# Changing a nanobody against a cupin domain

A tryptophan followed by a glycine on a β-strand is the landmark of an aromatic-rich site on the target, an (S)-ureidoglycine aminohydrolase cupin domain-containing protein.

Target sequence: MTTLASGIKLDSSPSEAELKSLGVTSWPTWGCEASNFPWSYSSTETAYVLKGRVIVTPDGGEPVEVKAGDLVTFPAGMSCTWDVKEAVHKHYKFH

Starting nanobody (VHH): AVQLQASGGGFVQPGGSLRLSCAASGFISSIYTMGWFRQAPGKEREFVSYILLNNDYTYYEDSVKGRFTISRDNSKNTVYLQMNSLRAEDTATYYCAASRYGPLSLENDDNIYWGQGTQVTVSS

Predicted starting complex, target first:
Amino acid sequence: MTTLASGIKLDSSPSEAELKSLGVTSWPTWGCEASNFPWSYSSTETAYVLKGRVIVTPDGGEPVEVKAGDLVTFPAGMSCTWDVKEAVHKHYKFH
Amino acid sequence: AVQLQASGGGFVQPGGSLRLSCAASGFISSIYTMGWFRQAPGKEREFVSYILLNNDYTYYEDSVKGRFTISRDNSKNTVYLQMNSLRAEDTATYYCAASRYGPLSLENDDNIYWGQGTQVTVSS
């Protein structure tokens, strides 16, 4: 698990035990085609990416690649741009 | 639950205009995206447009870009689709859709609430 300067937490190889402990498979899912859109977080989101690849660029920050197999947390209060490079599908939960 | 009520469909000649409305009710405080899909007879449902309610970002399927405009009222309960320069291939049942997360996509429609359709017919 890596915490980036933006506050994004990224784990590129979360264990199966960790995913089960979190209950990831019970979370709702969302996905979209390759696209580019602005977004902002009023609540912290934790997501597990099942498919795809996206570049998330916090406003004024460095781009972060998020892809299939990643466990990622986006902090409340962050505004960003999502640049979906490959159609994405993920579990997500807001805190 | 969220209920979506679409209206504004009708018959129009090619080159004409129509304005669709979609009113949302129920537990709407967690709806972040609203938009439109359409389905012509014998074809699969296809994406038309969406608007992100948190920042008013809009997005359009290529074939309608420049002709259709999505917008919403100040209450964020109602979205509109202004359809100009209508063509015969725009004939379809138009469905309003809403999502609790990000852009609308048929790739994962478990998060999509659907309204009843409204028929748009563009007759040559």

Every structure and effect on binding described here was computed with a predictive model, not measured. Residues are numbered sequentially along each chain, not by an antibody scheme. Each design was made from, and compared with, the best nanobody so far, called the parent.

## Design 1: Tyr101Ile

Replacing the CDR3 tyrosine with isoleucine was predicted to destabilize the complex. The change removed a ring and a hydroxyl, but neither nanobody could be placed reliably on the target, so contacts offered no explanation.

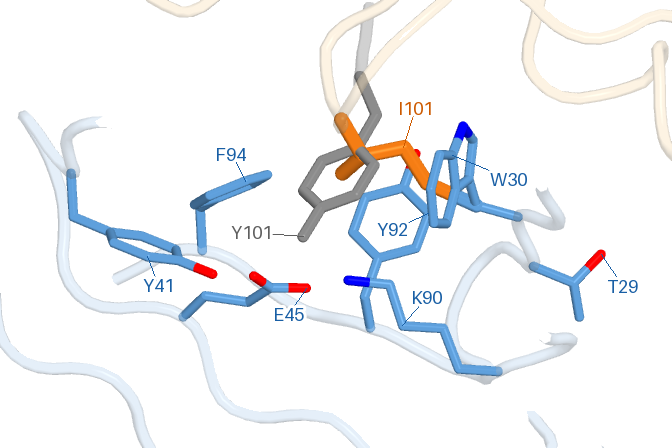
Tyr101Ile is shown near target Trp30, Tyr92 and Phe94, with the old side chain gray, the new one orange and target residues blue. Here and below, any dashes link polar atoms that lie close in one sampled model; the description keeps to bonds found in a majority of the models.

## Design 2: Asn55Ile

Asn55Ile, in CDR2, left predicted stability about the same. The binding mode stayed uncertain with either an amide or a branched hydrocarbon here, and the starting nanobody remained the parent.

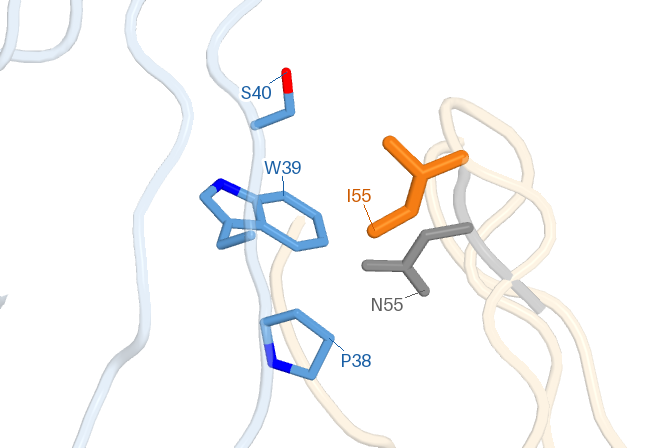
Asn55Ile is shown beside target Pro38, Trp39 and Ser40.

## Design 3: Tyr32Asn/Asp109Asn

This pair was predicted to stabilize the complex and was carried forward. A defined binding mode emerged, in which Asn32 of CDR1 rested against target Trp39 and Asn109 of CDR3 grazed target Thr29 and Trp30. Removing either a bulky ring or a negative charge may have eased the approach.

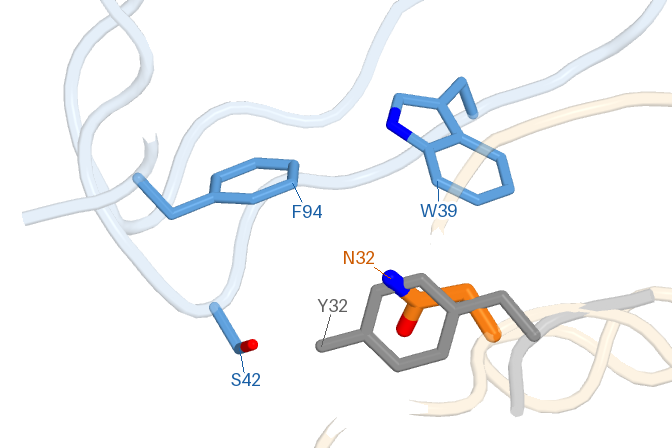
Tyr32Asn appears with target Trp39, Ser42 and Phe94.

## Design 4: Asn32Val/Tyr101Phe/Pro103Leu

Together, these changes were predicted to destabilize the complex severely. In the parent, Tyr101 hydrogen-bonded to target Tyr41, Glu45 and Lys90, while binder Pro103 lay against target Trp30 and Phe37, its backbone bonding to Trp30. The variant had no reliable placement. Losing proline's rigidity might have loosened CDR3, although the other changes could also have contributed.

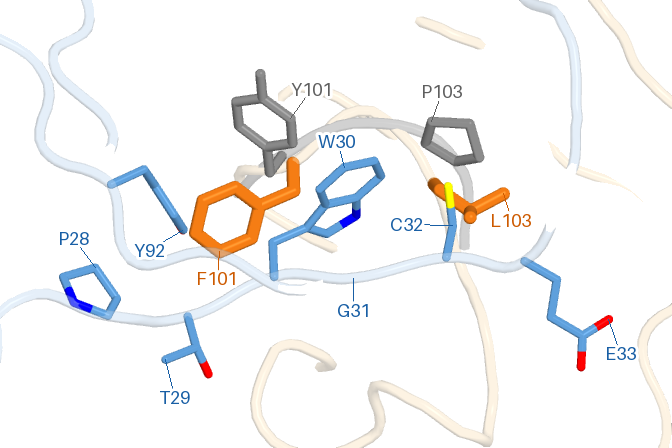
Tyr101Phe/Pro103Leu is overlaid on the parent complex near target Trp30, Gly31 and Tyr92.

## Design 5: Tyr50Arg/Asn55Arg

Two arginines in CDR2 were predicted to destabilize the complex. The parent's Tyr50 had brushed target Phe37, and its Asn55 had hydrogen-bonded to the backbone of target Pro38. Long, charged side chains may suit this nonpolar patch poorly, but their own contacts could not be established.

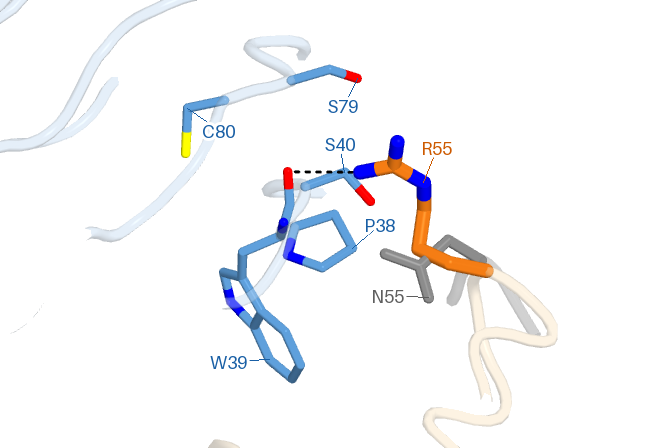
Asn55Arg is drawn with target Pro38, Trp39 and Ser40.

## Design 6: Asn54Asp/Gly102Met/Asp110Asn

A large destabilization was predicted for this combination. The parent's Asn54 had hydrogen-bonded to the backbone of target Ser40, and its Asp110 to target Thr29. Binder Gly102 had sat close to target Trp30 and Trp39, where methionine might not fit. With no dependable model of the variant complex, the cause remained open.

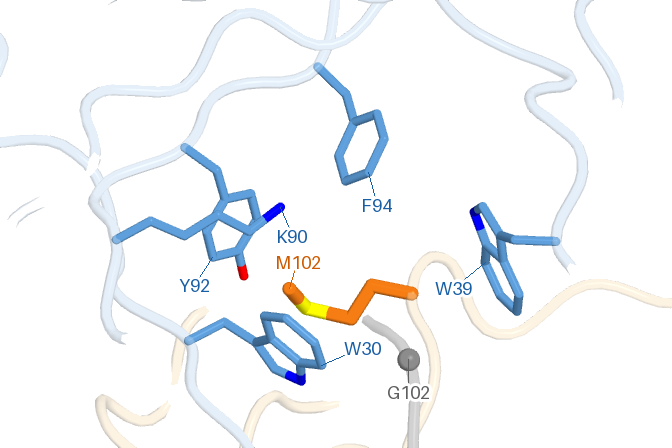
Gly102Met is shown near target Trp30, Trp39 and Lys90.

## Design 7: Asn55Met/Arg100Ala/Tyr101Phe

These three changes were predicted to stabilize the complex greatly, and the design became the parent. Binder Met55 traded a hydrogen bond for packing along target Pro38, Trp39 and Ser40, while Ala100 in CDR3, like the arginine before it, made only glancing contact.

Binder Phe101 gave up the hydroxyl's hydrogen bonds but stayed against target Trp30, Lys90, Tyr92 and Phe94. It also packed with target Phe37, Trp39, Tyr41 and Trp82, and its backbone bonded to Trp30. A nonpolar ring plausibly suited this aromatic pocket, although no change was isolated, and the same phenylalanine had been present in design 4.

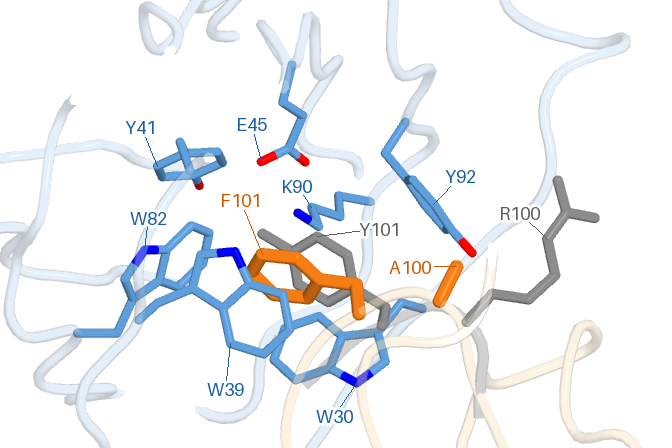
Arg100Ala/Tyr101Phe appears among target Trp30, Trp39, Tyr41 and Trp82.

## Design 8: Leu52Met/Asn108Asp

Predicted stability hardly moved with this pair, which was not kept. Binder Met52 stayed on target Trp39 while exchanging Pro38 for Phe37. Binder Asp108 still lay against target His89 but lost a backbone hydrogen bond to Gly31. Both positions seemed to tolerate side chains of similar size.

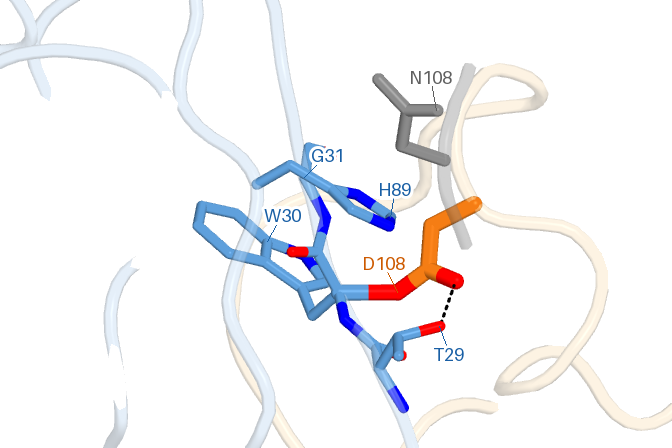
Asn108Asp is shown beside target Trp30, Gly31 and His89.

## Design 9: Phe101His/Gly102Leu/Glu107Arg

This CDR3 combination was predicted to destabilize the complex strongly. Binder Arg107 turned a like-charge pairing with target Glu33 into a salt bridge, and binder Leu102 packed against target Trp30. Within the target's pocket, however, the histidine retained only Tyr92 and Phe94. The lost aromatic packing probably outweighed the new contacts.

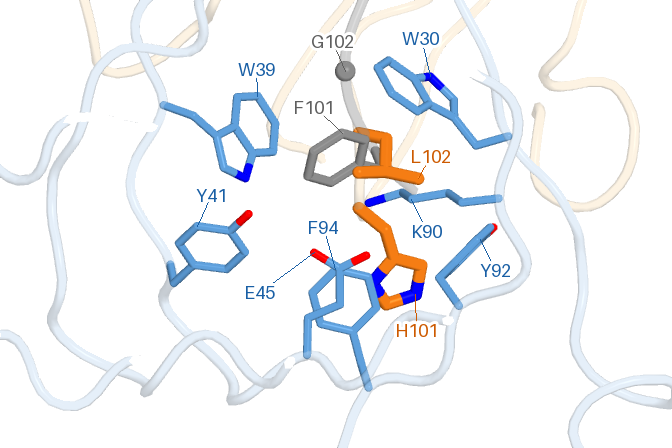
Phe101His/Gly102Leu is drawn with target Trp30, Tyr92 and Phe94.

## Design 10: Tyr57Asp/Asp110Tyr

Exchanging these residues was predicted to destabilize the complex greatly. Binder Asp57 lost the tyrosine's packing on target Pro38. Binder Tyr110 gave up the aspartate's hydrogen bonds to target Thr29 and engaged Gly31, Cys32 and Glu33 instead. The nanobody shifted, breaking the bond from its Pro103 to target Trp30, which suggested that the new contacts came at the expense of the overall fit.

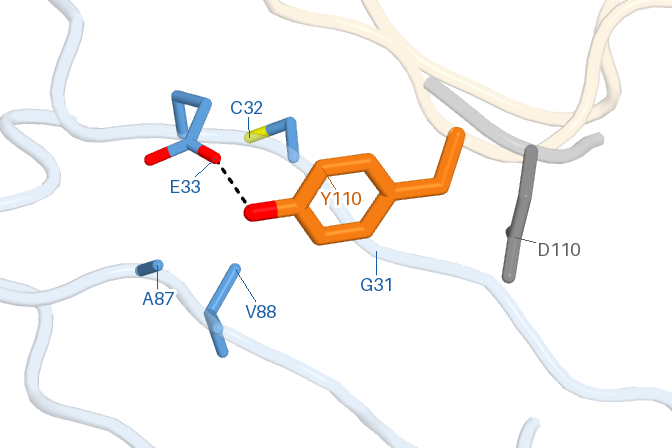
Asp110Tyr appears near target Gly31, Cys32 and Glu33, with the parent overlaid on the variant complex.

## Design 11: Thr33Gly/Leu52Thr

Shortening both side chains brought a large predicted destabilization. Binder Gly33 lost the threonine's light contact with target Trp39, and binder Thr52 reached that tryptophan but no longer Pro38. Reduced nonpolar coverage, a more flexible CDR1, or both could have been responsible.

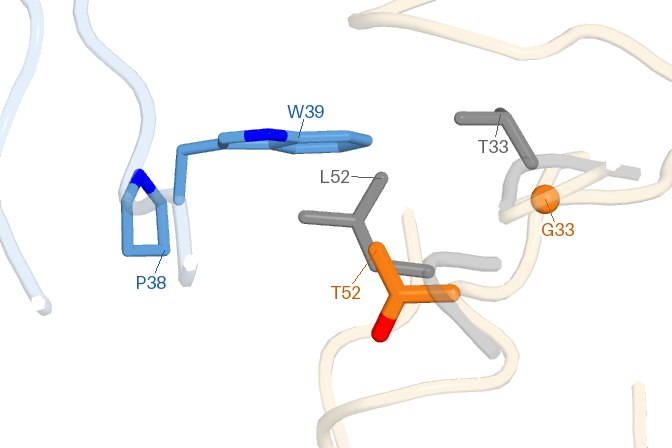
Thr33Gly/Leu52Thr is shown with target Pro38 and Trp39.

## Design 12: Thr33Arg/Gly102Arg/Glu107Asn

The complex was predicted to be much less stable with these changes. They removed a negative charge near target Glu33, but put arginines where small binder residues had skimmed target Trp39. Crowding was a plausible cause, although the variant could not be positioned with confidence.

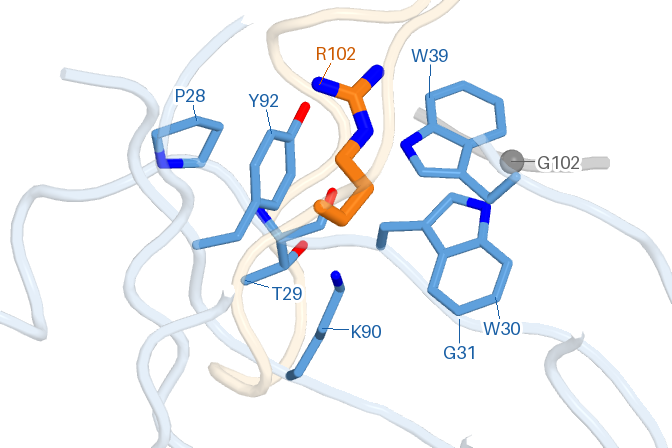
Gly102Arg is overlaid on the parent complex near target Trp30, Trp39 and Lys90.

## Design 13: Asn111Ala

Asn111Ala alone was predicted to stabilize the complex, giving a new parent. The asparagine had pressed against target Pro28, whereas alanine only brushed Pro28, Thr29 and Tyr92. The binder's adjacent Asp110 now packed against that proline, so the smaller residue may have let this end of CDR3 settle closer.

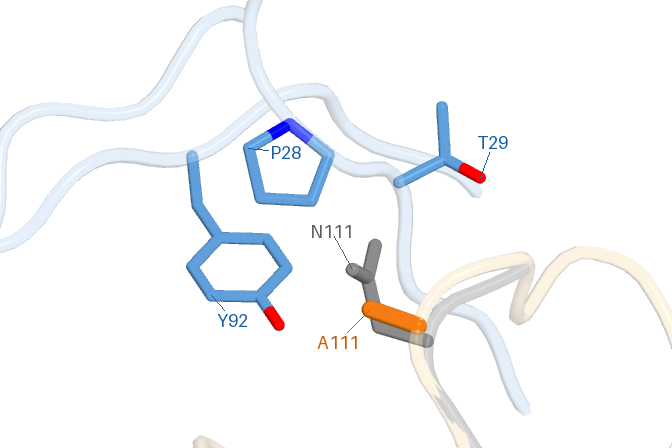
Asn111Ala appears beside target Pro28, Thr29 and Tyr92.

## Design 14: Phe101Gln/Asn108Asp

This pair was predicted to destabilize the complex sharply. Binder Gln101 hydrogen-bonded to target Lys90 but packed only against Trp30 and Tyr92, while binder Asp108 remained on target His89. Because Asn108Asp had been tolerated in design 8, losing the ring was the likelier cause.

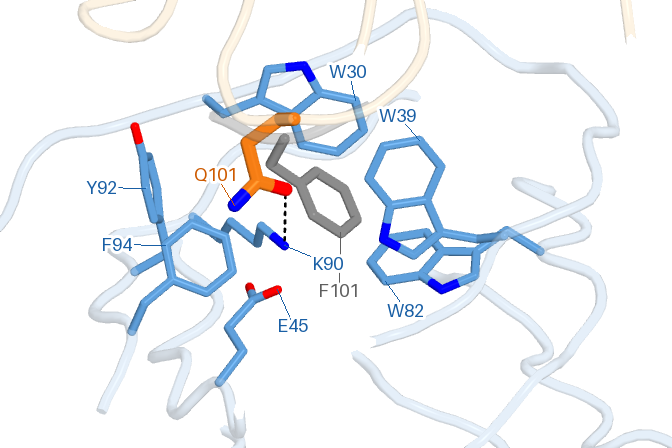
Phe101Gln is drawn among target Trp30, Lys90 and Tyr92.

## Design 15: Asn54Leu/Ala100Asp/Phe101Tyr

Strong destabilization was predicted for these changes. Binder Leu54 lost the hydrogen bond to the backbone of target Ser40, and binder Asp100 bonded to target Tyr92 where alanine had packed on Phe94. Binder Tyr101 regained its bonds to target Tyr41, Glu45 and Lys90. The added polar groups may not have repaid the cost of shedding water, but individual effects could not be separated.

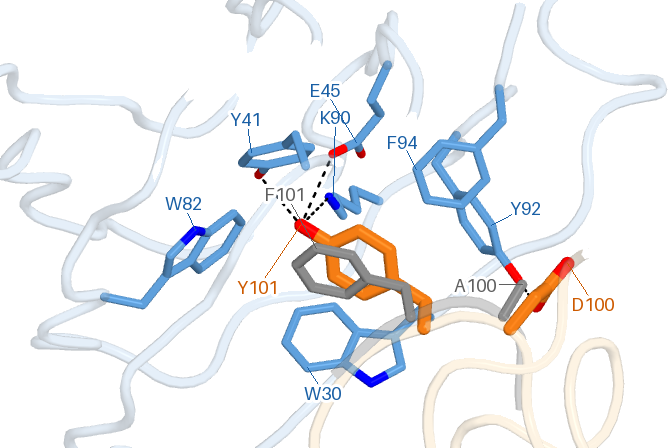
Ala100Asp/Phe101Tyr is shown with target Tyr41, Glu45, Lys90 and Tyr92.

## Design 16: Phe101Ile

On its own, Phe101Ile was predicted to destabilize the complex. Isoleucine reached only target Trp30, Tyr92 and Phe94, and the binder's Asn54 and Pro103 lost their hydrogen bonds. Hydrophobicity alone therefore seemed insufficient, and the pocket appeared to favor a broad, flat ring.

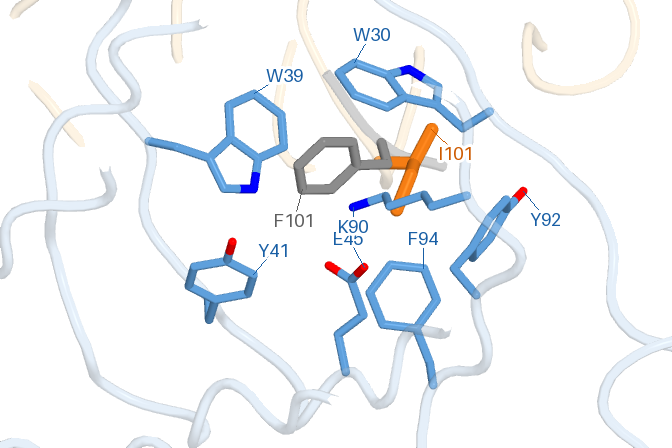
Phe101Ile appears among target Trp30, Trp39, Tyr92 and Phe94.

## Design 17: Pro103Met

Methionine here was predicted to destabilize the complex severely. Proline had packed against target Trp30 and Phe37, and without it no reliable binding mode was found. As with leucine in design 4, an open-chain nonpolar residue probably could not reproduce proline's compact shape and backbone restraint.

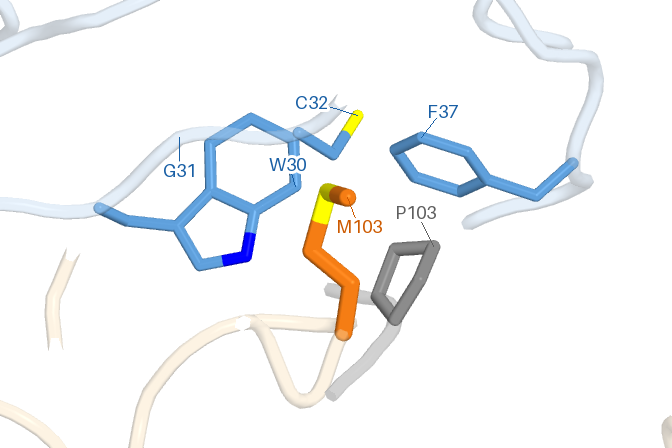
Pro103Met is overlaid on the parent complex near target Trp30, Cys32 and Phe37.

## Tyr32Asn/Asn55Met/Arg100Ala/Tyr101Phe/Asp109Asn/Asn111Ala

Design 13, which inherited the changes of designs 3 and 7, was the best overall. Its interface was confidently modelled, and its complex was predicted to be far more stable than the starting one.

Final sequence: AVQLQASGGGFVQPGGSLRLSCAASGFISSINTMGWFRQAPGKEREFVSYILLNMDYTYYEDSVKGRFTISRDNSKNTVYLQMNSLRAEDTATYYCAASAFGPLSLENNDAIYWGQGTQVTVSS

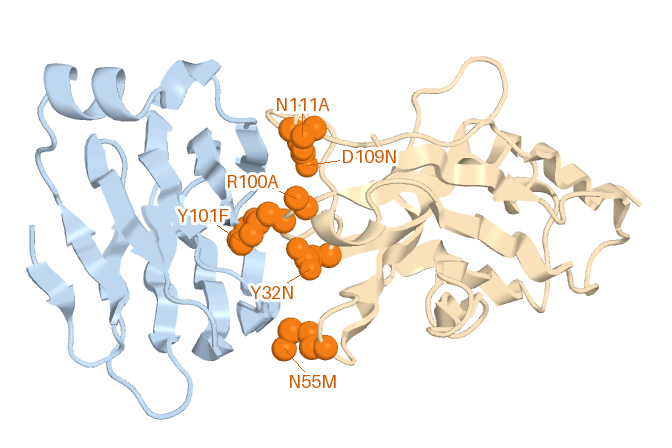
The whole final complex is shown with the target pale blue, the binder pale orange and the changed side chains as orange spheres.

The predictions favored a binder centered on CDR3, with Phe101 filling the target's aromatic pocket and Pro103 resting on target Trp30 and Phe37. Binder Asn108 and Asp110 hydrogen-bonded along the target's Thr29–Gly31 strand, and alanine was preferred to asparagine at binder position 111. In CDR2, Leu52, Met55 and Tyr57 supplied nonpolar packing around target Pro38. The binder's compact amides, Asn32 and Asn54, met target Trp39 and Ser40, respectively.

The clearest changes to avoid were replacements of binder Phe101 or Pro103. Evidence from combined changes also argued against bulk at binder positions 102 and 110, charge at 55 and 100, and shortening at 52 and 57. Across these models, extra hydrogen bonds or a salt bridge did not make up for lost packing against the target's aromatic rings.